The target is a PIN domain-containing protein from Pseudomonadota: MIAIDSAVLVDLLANGPQADAAEACLRQCLASGRVVVCDVTLAQVCGALRNGAEALGVLEEMGIHFSALEAKSALRAGEMQRRYRQRGGGPQTLPDFLVGAHALLQCDALITHSQPFYRDYFKGLRLIVPQA

The starting design is a 92-residue minibinder: NDEADEAKEELERAFKRFKSALDAFERAQKRHAAVLKENRKKAKKKDASEEELEEAETQERLAERSVRILGGELMVQYRDFIDALEEYLDAQ

This is the structural model for those sequences.
Amino acid sequence: MIAIDSAVLVDLLANGPQADAAEACLRQCLASGRVVVCDVTLAQVCGALRNGAEALGVLEEMGIHFSALEAKSALRAGEMQRRYRQRGGGPQTLPDFLVGAHALLQCDALITHSQPFYRDYFKGLRLIVPQA
Amino acid sequence: NDEADEAKEELERAFKRFKSALDAFERAQKRHAAVLKENRKKAKKKDASEEELEEAETQERLAERSVRILGGELMVQYRDFIDALEEYLDAQ
């Protein structure tokens, strides 16, 4: 089960600059397993699209399914955000930690372009970077 | 014959996944055809805004990508189905 972040999905759905890389990555991941979005990722995709209320239907038609956050992931996200603030913080906010924790504890990998952040704060999380 | 029964159950599951993937691919092809038809109508209209034409392009590209993505999934499920069928026949 492979999580995918919202930036990659928005490129795919809106034909953004990295849409071809996102498509190729998604095809490979679907060949090896299931691709999922968590609550946060779905909300971010909904908010980024003109017809956002239909986002889940569009994703499901492409083979991308919903995987709800569990309490363990919410707790891990809070812990990582606390550590992040203690180290001086930065631009990442609670949504980023929730996505990382869901991918780490409930999935096998995360498709993302934000590999430095997830590598540094989510040790053991396998990262898949879409490439052209 | 427990192995033959397991092979038959796996074959039935593989066929259901293949059928589902085929249905999804066919729906994507129909959506792509419908988007192409609608976009040809928009291209003929003199007063279509730049924003409307950009959205039409985005929807056409998404439909194209969906066909490719679901076609790849269909090929995976087809191979899994054929492999399961061969295992079942070998267990006869």
């Amino acid at each position: 089960m492979i999580a995918i972040d919202s930036a990659v999905l928005v490129d795919l759905l809106a034909n953004g600059p990295q849409a071809d890389a996102a498509e190729a990555c998604l095809r490979q991941c679907l060949a090896s397993g299931r691709v999922v979005v968590c609550d946060v990722t779905l909300a971010q995709v909904c908010g980024a699209l003109r017809n956002g209320a239909e986002a889940l239907g569009v994703l499901e038609e492409m083979g991308i399914h919903f995987s709800a956050l569990e309490a363990k992931s919410a707790l891990r996200a809070g812990e990582m955000q606390r550590r992040y603030r203690q180290r001086g913080g930065g631009p990442q906010t609670l949504p980023d930690f929730l996505v990382g924790a869901h991918a780490l504890l409930q999935c096998d990998a995360l498709i993302t372009h934000s590999q430095p952040f997830y590598r540094d704060y989510f040790k053991g999380l396998r990262l898949i970077v879409p490439q052209a | 014959n427990d192995e033959a029964d397991e092979a038959k159950e796996e074959l039935e599951r593989a066929f259901k996944r293949f059928k589902s993937a085929l249905d999804a691919f066919e729906r994507a092809q129909k959506r792509h055809a419908a988007v192409l038809k609608e976009n040809r109508k928009k291209a003929k209209k003199k007063d279509a805004s730049e924003e409307e034409l950009e959205e039409a392009e985005t929807q056409e590209r998404l439909a194209e990508r969906s066909v490719r993505i679901l076609g790849g999934e269909l090929m995976v499920q087809y191979r899994d189905f054929i492999d399961a069928l061969e295992e079942y026949l070998d267990a006869q």

The site is largely helical. On the target, Leu12, Leu13, Leu26, Leu30, Ala31 and Met62 offer nonpolar surface, Asp20, Glu23 and Glu61 carry negative charge, and Arg27 and the loop residue Arg50 carry positive charge. The binder meets it mainly through helix 2, with Arg31 reaching from helix 1 to the target's Glu61.

All structures and outcomes here come from computation, not from measured affinities. Each mutant is made from, and compared with, the best design so far, called the incumbent. Replacements are always in the binder.

## Position 73

With proline in place of Glu73, predicted affinity is seemingly higher than that of the starting design. The glutamate only grazes the target's Leu30 and Ala31, whereas proline packs against both, and its nonpolar ring probably suits them better than a charge. The binder's Arg68 also gains a backbone hydrogen bond to the target's Arg27, although Ile69 stops packing against that residue. Pro73 is carried forward.

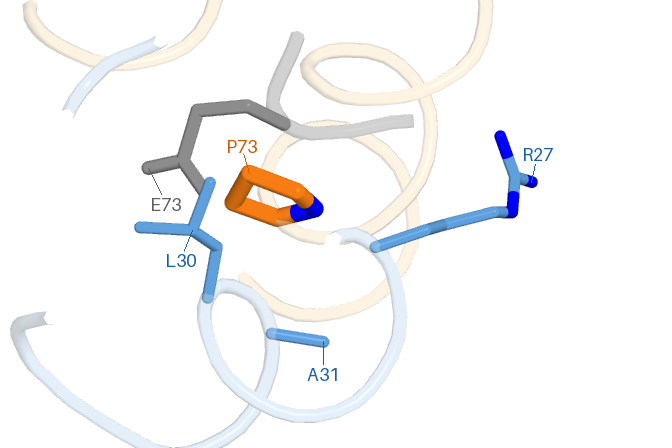
Proline in place of Glu73 near the target's Arg27, Leu30 and Ala31, with the old side chain gray, the new one orange and target residues blue. Only one of the repeated predictions is pictured each time, with dashes for its possible hydrogen bonds; the text counts only contacts that most of the models share.

## Positions 62 and 72

What valine in place of Leu62 and arginine in place of Gly72 do to predicted binding is weaken it greatly. The shorter valine keeps the target's Leu13 but loses its Met62. Arg72 packs against the target's Arg27 and Ala31, which glycine scarcely reaches, but brings two positive charges together. Lost packing and repulsion may both contribute, and neither replacement is kept.

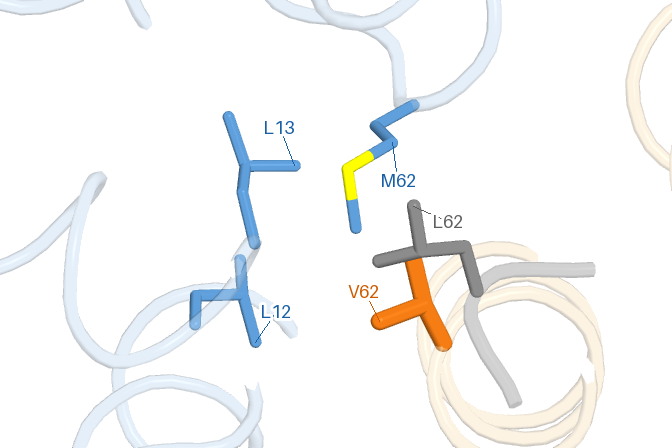
Valine in place of Leu62, with the target's Leu12, Leu13 and Met62.

## Positions 66 and 77

The mutant with alanine in place of Ser66 and histidine in place of Gln77 is predicted to bind more avidly than the incumbent. Ala66 brushes the target's Glu61 as well as Met62, and His77 brushes its Leu30 and Ala31, where glutamine has no steady contact. The binder's Ile69 gains the target's Met62, while Pro73 loses Ala31. These small shifts explain little, though alanine generally stabilizes helices better than serine. Both replacements are kept.

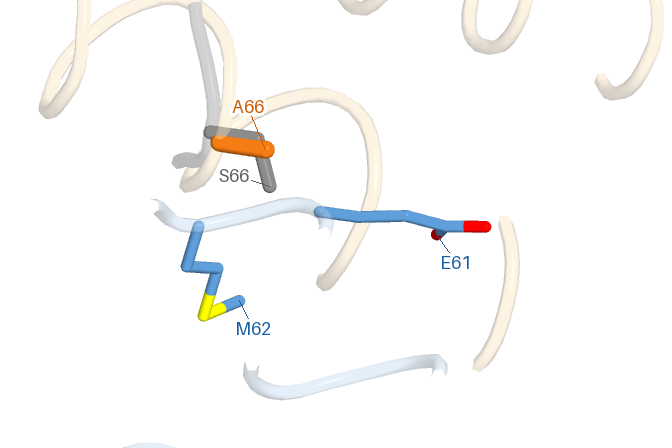
Alanine in place of Ser66, with the target's Glu61 and Met62.

## Positions 51 and 69

The binder with tyrosine in place of Glu51 and methionine in place of Ile69 underperforms the incumbent in prediction. Tyrosine gives up a salt bridge to the target's Arg50 and only skims its Asn51. Methionine adds the target's Leu12 and Leu30 to isoleucine's contacts with Glu23, Leu26 and Met62. The wider packing may not repay the lost charge pair, and both replacements are dropped.

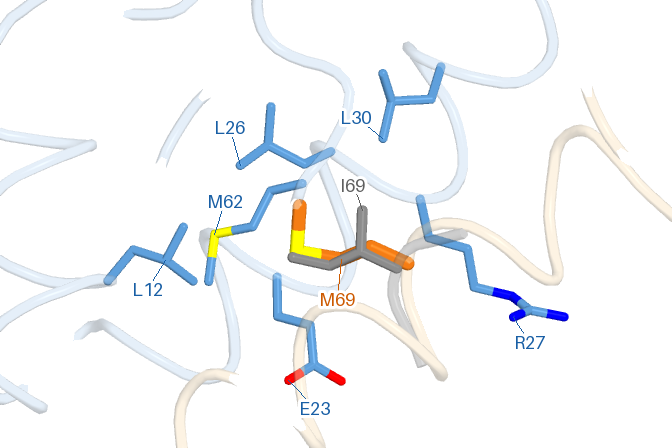
Methionine in place of Ile69, with the target's Leu12, Glu23, Leu26, Leu30 and Met62.

## Positions 31, 65 and 69

With lysine in place of Arg31, glutamine in place of Arg65 and valine in place of Ile69, the predicted interaction suffers severely. No reliable bound structure emerges. In the incumbent, which stays, Arg65 forms salt bridges with the target's Asp20 and Glu23, which neutral glutamine cannot do. Valine also offers less nonpolar surface than isoleucine, but the replacements cannot be judged separately.

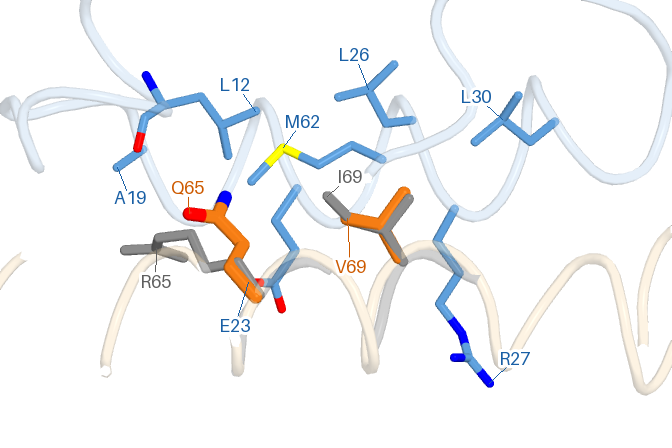
Glutamine in place of Arg65 and valine in place of Ile69, laid onto the earlier pose near the target's Ala19, Glu23, Leu26 and Met62.

## Position 65

Here lysine in place of Arg65 is examined, and predicted binding is diminished by it. Lysine keeps the salt bridge to the target's Glu23 but loses the one to Asp20, along with a hydrogen bond to Asn15 and packing against Ala19 and Glu23. Charge alone appears insufficient, since arginine's broad guanidinium group can serve several partners at once. Arg65 stays.

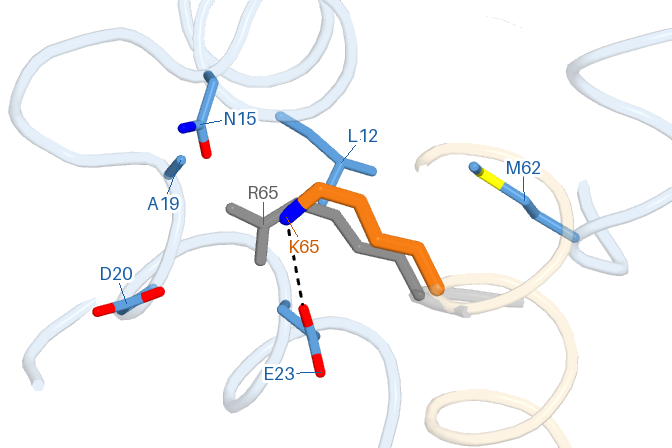
Lysine in place of Arg65, with the target's Asn15, Ala19, Asp20 and Glu23.

## Positions 55, 61 and 62

Given aspartate in place of Glu55, methionine in place of Arg61 and arginine in place of Leu62, the mutant seemingly has a higher predicted affinity than the incumbent. Position 55 trades a hydrogen bond to the target's Asn51 for a salt bridge to its Arg50. Met61 packs against the target's Asn15, as arginine does. Arg62 preserves leucine's packing against the target's Leu13 and Met62 and adds a hydrogen bond to the Leu13 backbone. The binder's Ala66 and Pro73 also gain packing. The new polar contacts plausibly help, though credit cannot be divided, and all three replacements are kept.

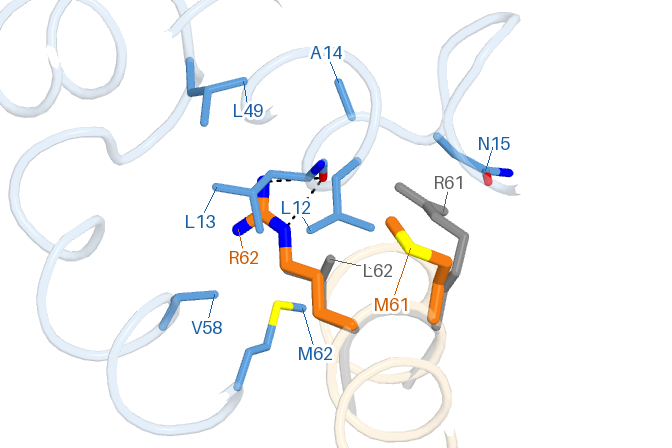
Arginine in place of Leu62 and methionine in place of Arg61, with the target's Leu13, Asn15 and Met62.

## Positions 31 and 66

Lysine in place of Arg31, together with glutamate in place of Ala66, weakens predicted binding sharply. The mutant cannot be placed with confidence and is discarded. Lysine could still pair with the target's Glu61, so suspicion falls more on glutamate, which would put a like charge near that residue where alanine packs against the target's Met62.

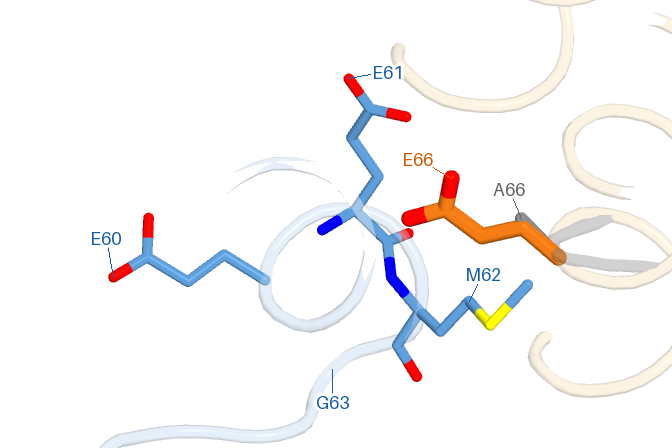
Glutamate in place of Ala66, laid onto the earlier pose near the target's Glu61 and Met62.

## Positions 69 and 70

The mutant with leucine in place of Ile69 and lysine in place of Leu70 is expected to bind far less avidly than the incumbent. Its binding mode is unresolved. Both original residues pack against the target's Met62, so a different branching pattern and a new charge could each disturb the nonpolar fit. Neither is kept.

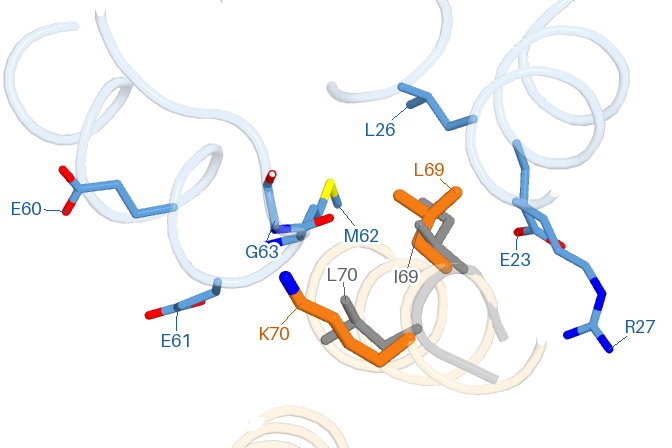
Leucine in place of Ile69 and lysine in place of Leu70, laid onto the earlier pose near the target's Glu23, Leu26 and Met62.

## Positions 65, 69 and 71

The binder with glycine in place of both Arg65 and Ile69, and proline in place of Gly71, is computed to fall far short of the incumbent. It has no dependable pose and is set aside. The glycines remove the side chains that engage the target's acidic pair and neighbouring nonpolar patch, and all three replacements could destabilize helix 2.

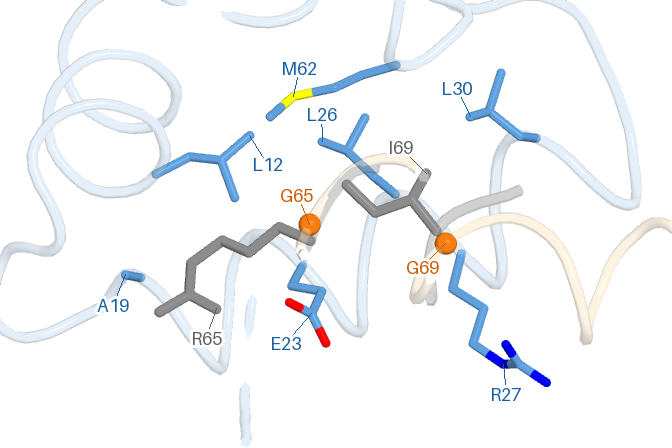
Glycine in place of Arg65 and Ile69, laid onto the earlier pose near the target's Leu12, Glu23, Leu26 and Met62.

## Positions 61 and 66

With leucine in place of Met61 and valine in place of Ala66, the modelled interaction suffers. The two positions still pack against the target's Asn15 and Met62, respectively, but the binder's Arg62 loses its contact with Met62. The bulkier valine may crowd this spot, although leucine's part is unknown. The incumbent stands.

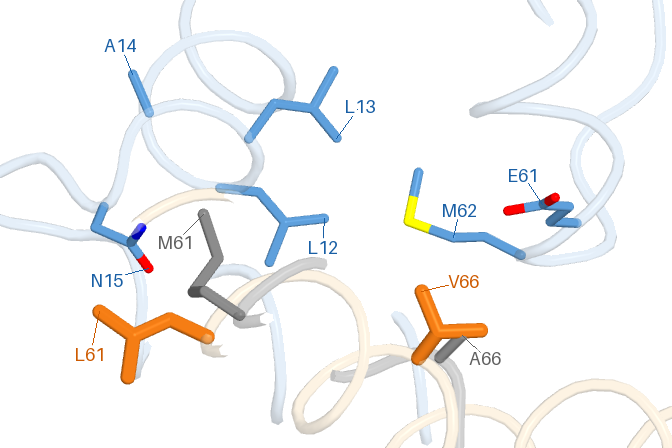
Valine in place of Ala66 and leucine in place of Met61, with the target's Asn15, Glu61 and Met62.

## Positions 69, 71 and 73

Here aspartate in place of Ile69, tryptophan in place of Gly71 and phenylalanine in place of Pro73 are examined. Predicted binding is greatly diminished, and no credible complex results. Aspartate would put a charge against the target's Leu12, Leu26 and Met62, close to its acidic Glu23, and the two aromatic rings may add crowding. None is retained.

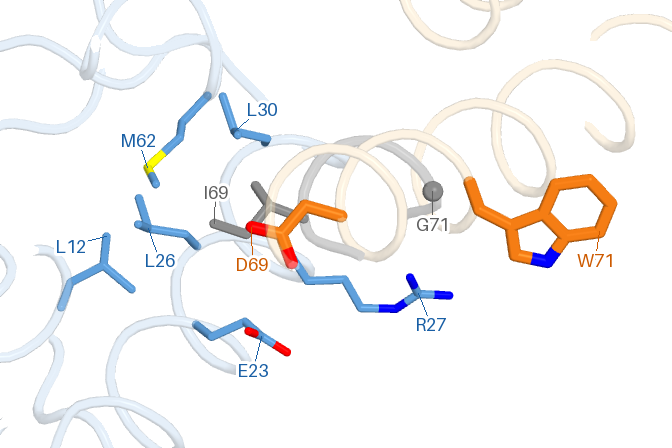
Aspartate in place of Ile69 and tryptophan in place of Gly71, laid onto the earlier pose near the target's Leu12, Glu23, Leu26, Arg27 and Met62.

## Positions 31, 62 and 73

With lysine in place of Arg31, tyrosine in place of Arg62 and alanine in place of Pro73, predicted affinity is seemingly lower than the incumbent's. Each new residue keeps its predecessor's contacts, including the salt bridge to the target's Glu61, and tyrosine adds the target's Val58. Elsewhere, the binder's Arg65 and His77 gain contacts while Met61, Arg68 and Ile69 lose some. This mixed picture does not explain the decline. The mutant is dropped.

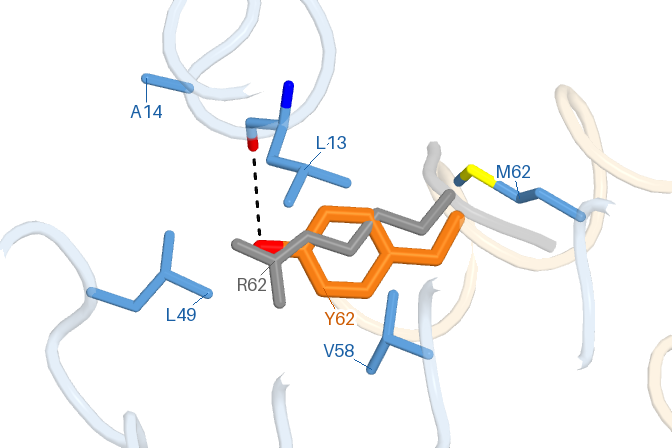
Tyrosine in place of Arg62, with the target's Leu13, Val58 and Met62.

## Position 51

What aspartate in place of Glu51 does to predicted binding is leave it much as it is. Both acids pack against the target's Arg50 and form a salt bridge with it, so side-chain length seems to matter little here. Glu51 stays.

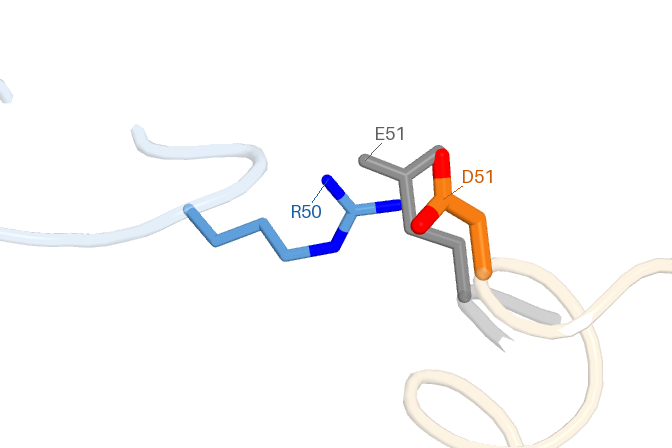
Aspartate in place of Glu51, with the target's Arg50.

## Position 43

The mutant with isoleucine in place of Ala43 is predicted to bind about as well as the incumbent. Neither residue at this helix 1 position makes steady contact with the target, so the added bulk presumably has nothing to engage. Ala43 stays.

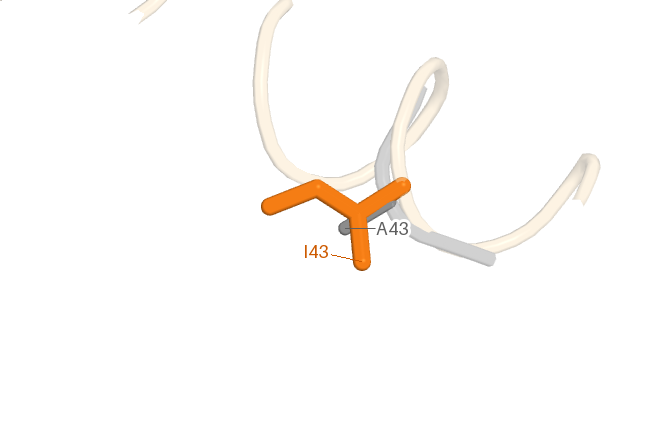
Isoleucine in place of Ala43, with no target residue close enough to be drawn.

## Position 66

The binder with aspartate in place of Ala66 is predicted to underperform the incumbent by a wide margin. This replacement alone leaves no trustworthy pose. A carboxylate against the target's Met62 and near its Glu61 probably incurs both burial and repulsion, in keeping with the earlier glutamate mutant. Ala66 stays.

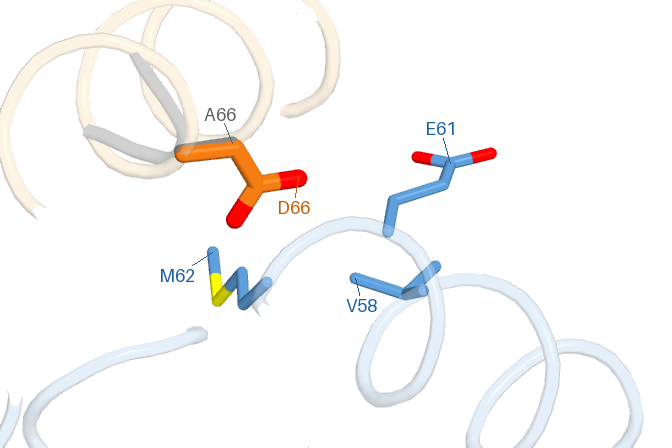
Aspartate in place of Ala66, laid onto the earlier pose near the target's Val58, Glu61 and Met62.

## Positions 65 and 77

With histidine in place of Arg65 and phenylalanine in place of His77, the predicted interaction suffers heavily. The complex cannot be modelled with confidence. His77 only brushes the target's Ala31, so position 65 is the likelier cause: histidine is shorter and mostly neutral, a poor partner for the target's Asp20 and Glu23. Both replacements are dropped.

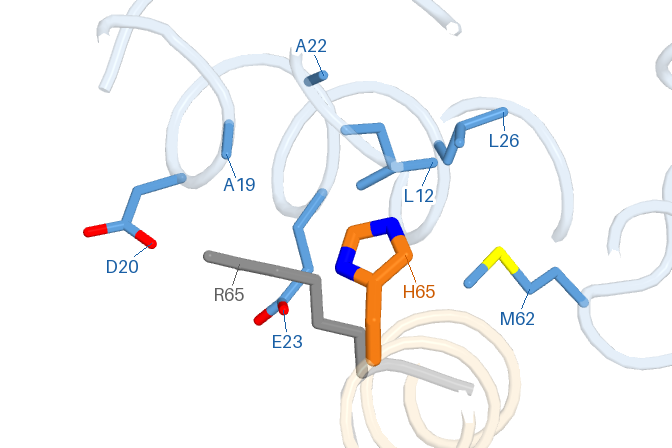
Histidine in place of Arg65, laid onto the earlier pose near the target's Ala19, Asp20 and Glu23.

## Positions 51 and 68

Here arginine in place of Glu51 and glutamine in place of Arg68 are examined. Predicted binding falls steeply, and the pose becomes uncertain. Arg51 would confront the target's Arg50 with a like charge, and Gln68 cannot keep the salt bridge to its Glu23. Either loss could matter, and the incumbent remains.

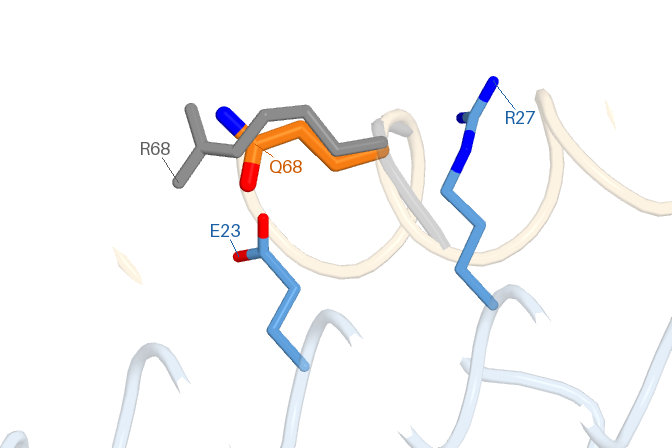
Glutamine in place of Arg68, laid onto the earlier pose near the target's Glu23 and Arg27.

## Position 73 revisited

With lysine in place of Pro73, predicted affinity is seemingly lower than the incumbent's. Lysine packs against the target's Leu30 but loses Ala31. The binder's Ile69 also loses the target's Leu12 and Met62, though Arg65 gains Leu12. Like the original glutamate, a long charged side chain appears to fit here less well than proline, which stays.

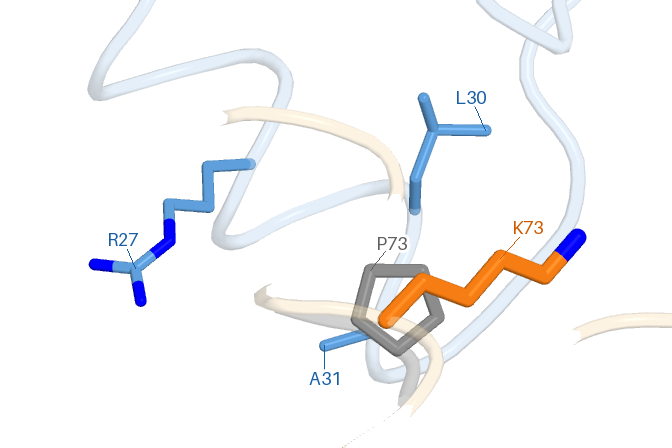
Lysine in place of Pro73, with the target's Arg27, Leu30 and Ala31.

## The resulting design

The best design overall is this one: NDEADEAKEELERAFKRFKSALDAFERAQKRHAAVLKENRKKAKKKDASEEELEDAETQEMRAERAVRILGGPLMVHYRDFIDALEEYLDAQ

It carries Asp55, Met61, Arg62, Ala66, Pro73 and His77. Its interface is modelled with confidence, and it is predicted to bind far better than the starting design.

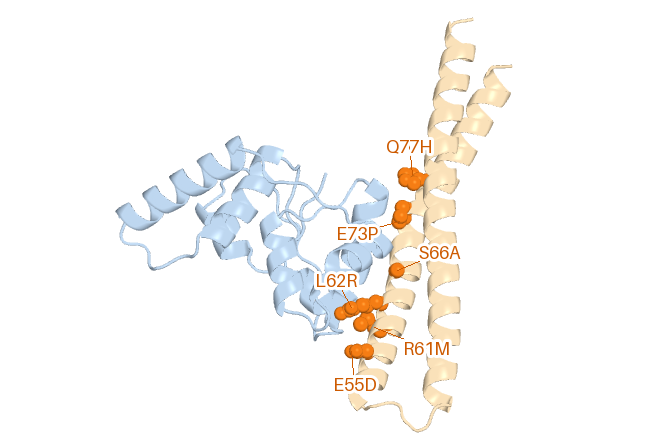
The final complex, with the target pale blue, the binder pale orange and side chains that differ from the start as orange spheres.

The predictions favor a binder with a nonpolar core flanked by matched charges. The binder's Ile69, Leu70 and small Ala66 cover the target's Met62, with Ile69 extending to Leu12 and Leu26, while compact Pro73 and Val76 cover the patch at the target's Leu30 and Ala31. Position 65 wants arginine for the target's Asn15, Asp20 and Glu23, supported by the binder's Arg68. Arginine at 62 combines packing with a hydrogen bond to the target's Leu13 backbone. Acids at 51 and 55 meet the target's Arg50, and Arg31 meets its Glu61.

Single replacements argue most clearly against lysine at 65, aspartate at 66 and charged residues at 73. Combined replacements suggest, less firmly, avoiding charge at 69 and 70, extra bulk at 66, a shorter side chain at 62, loss of charge at 68, and positive residues facing the target's Arg27 or Arg50.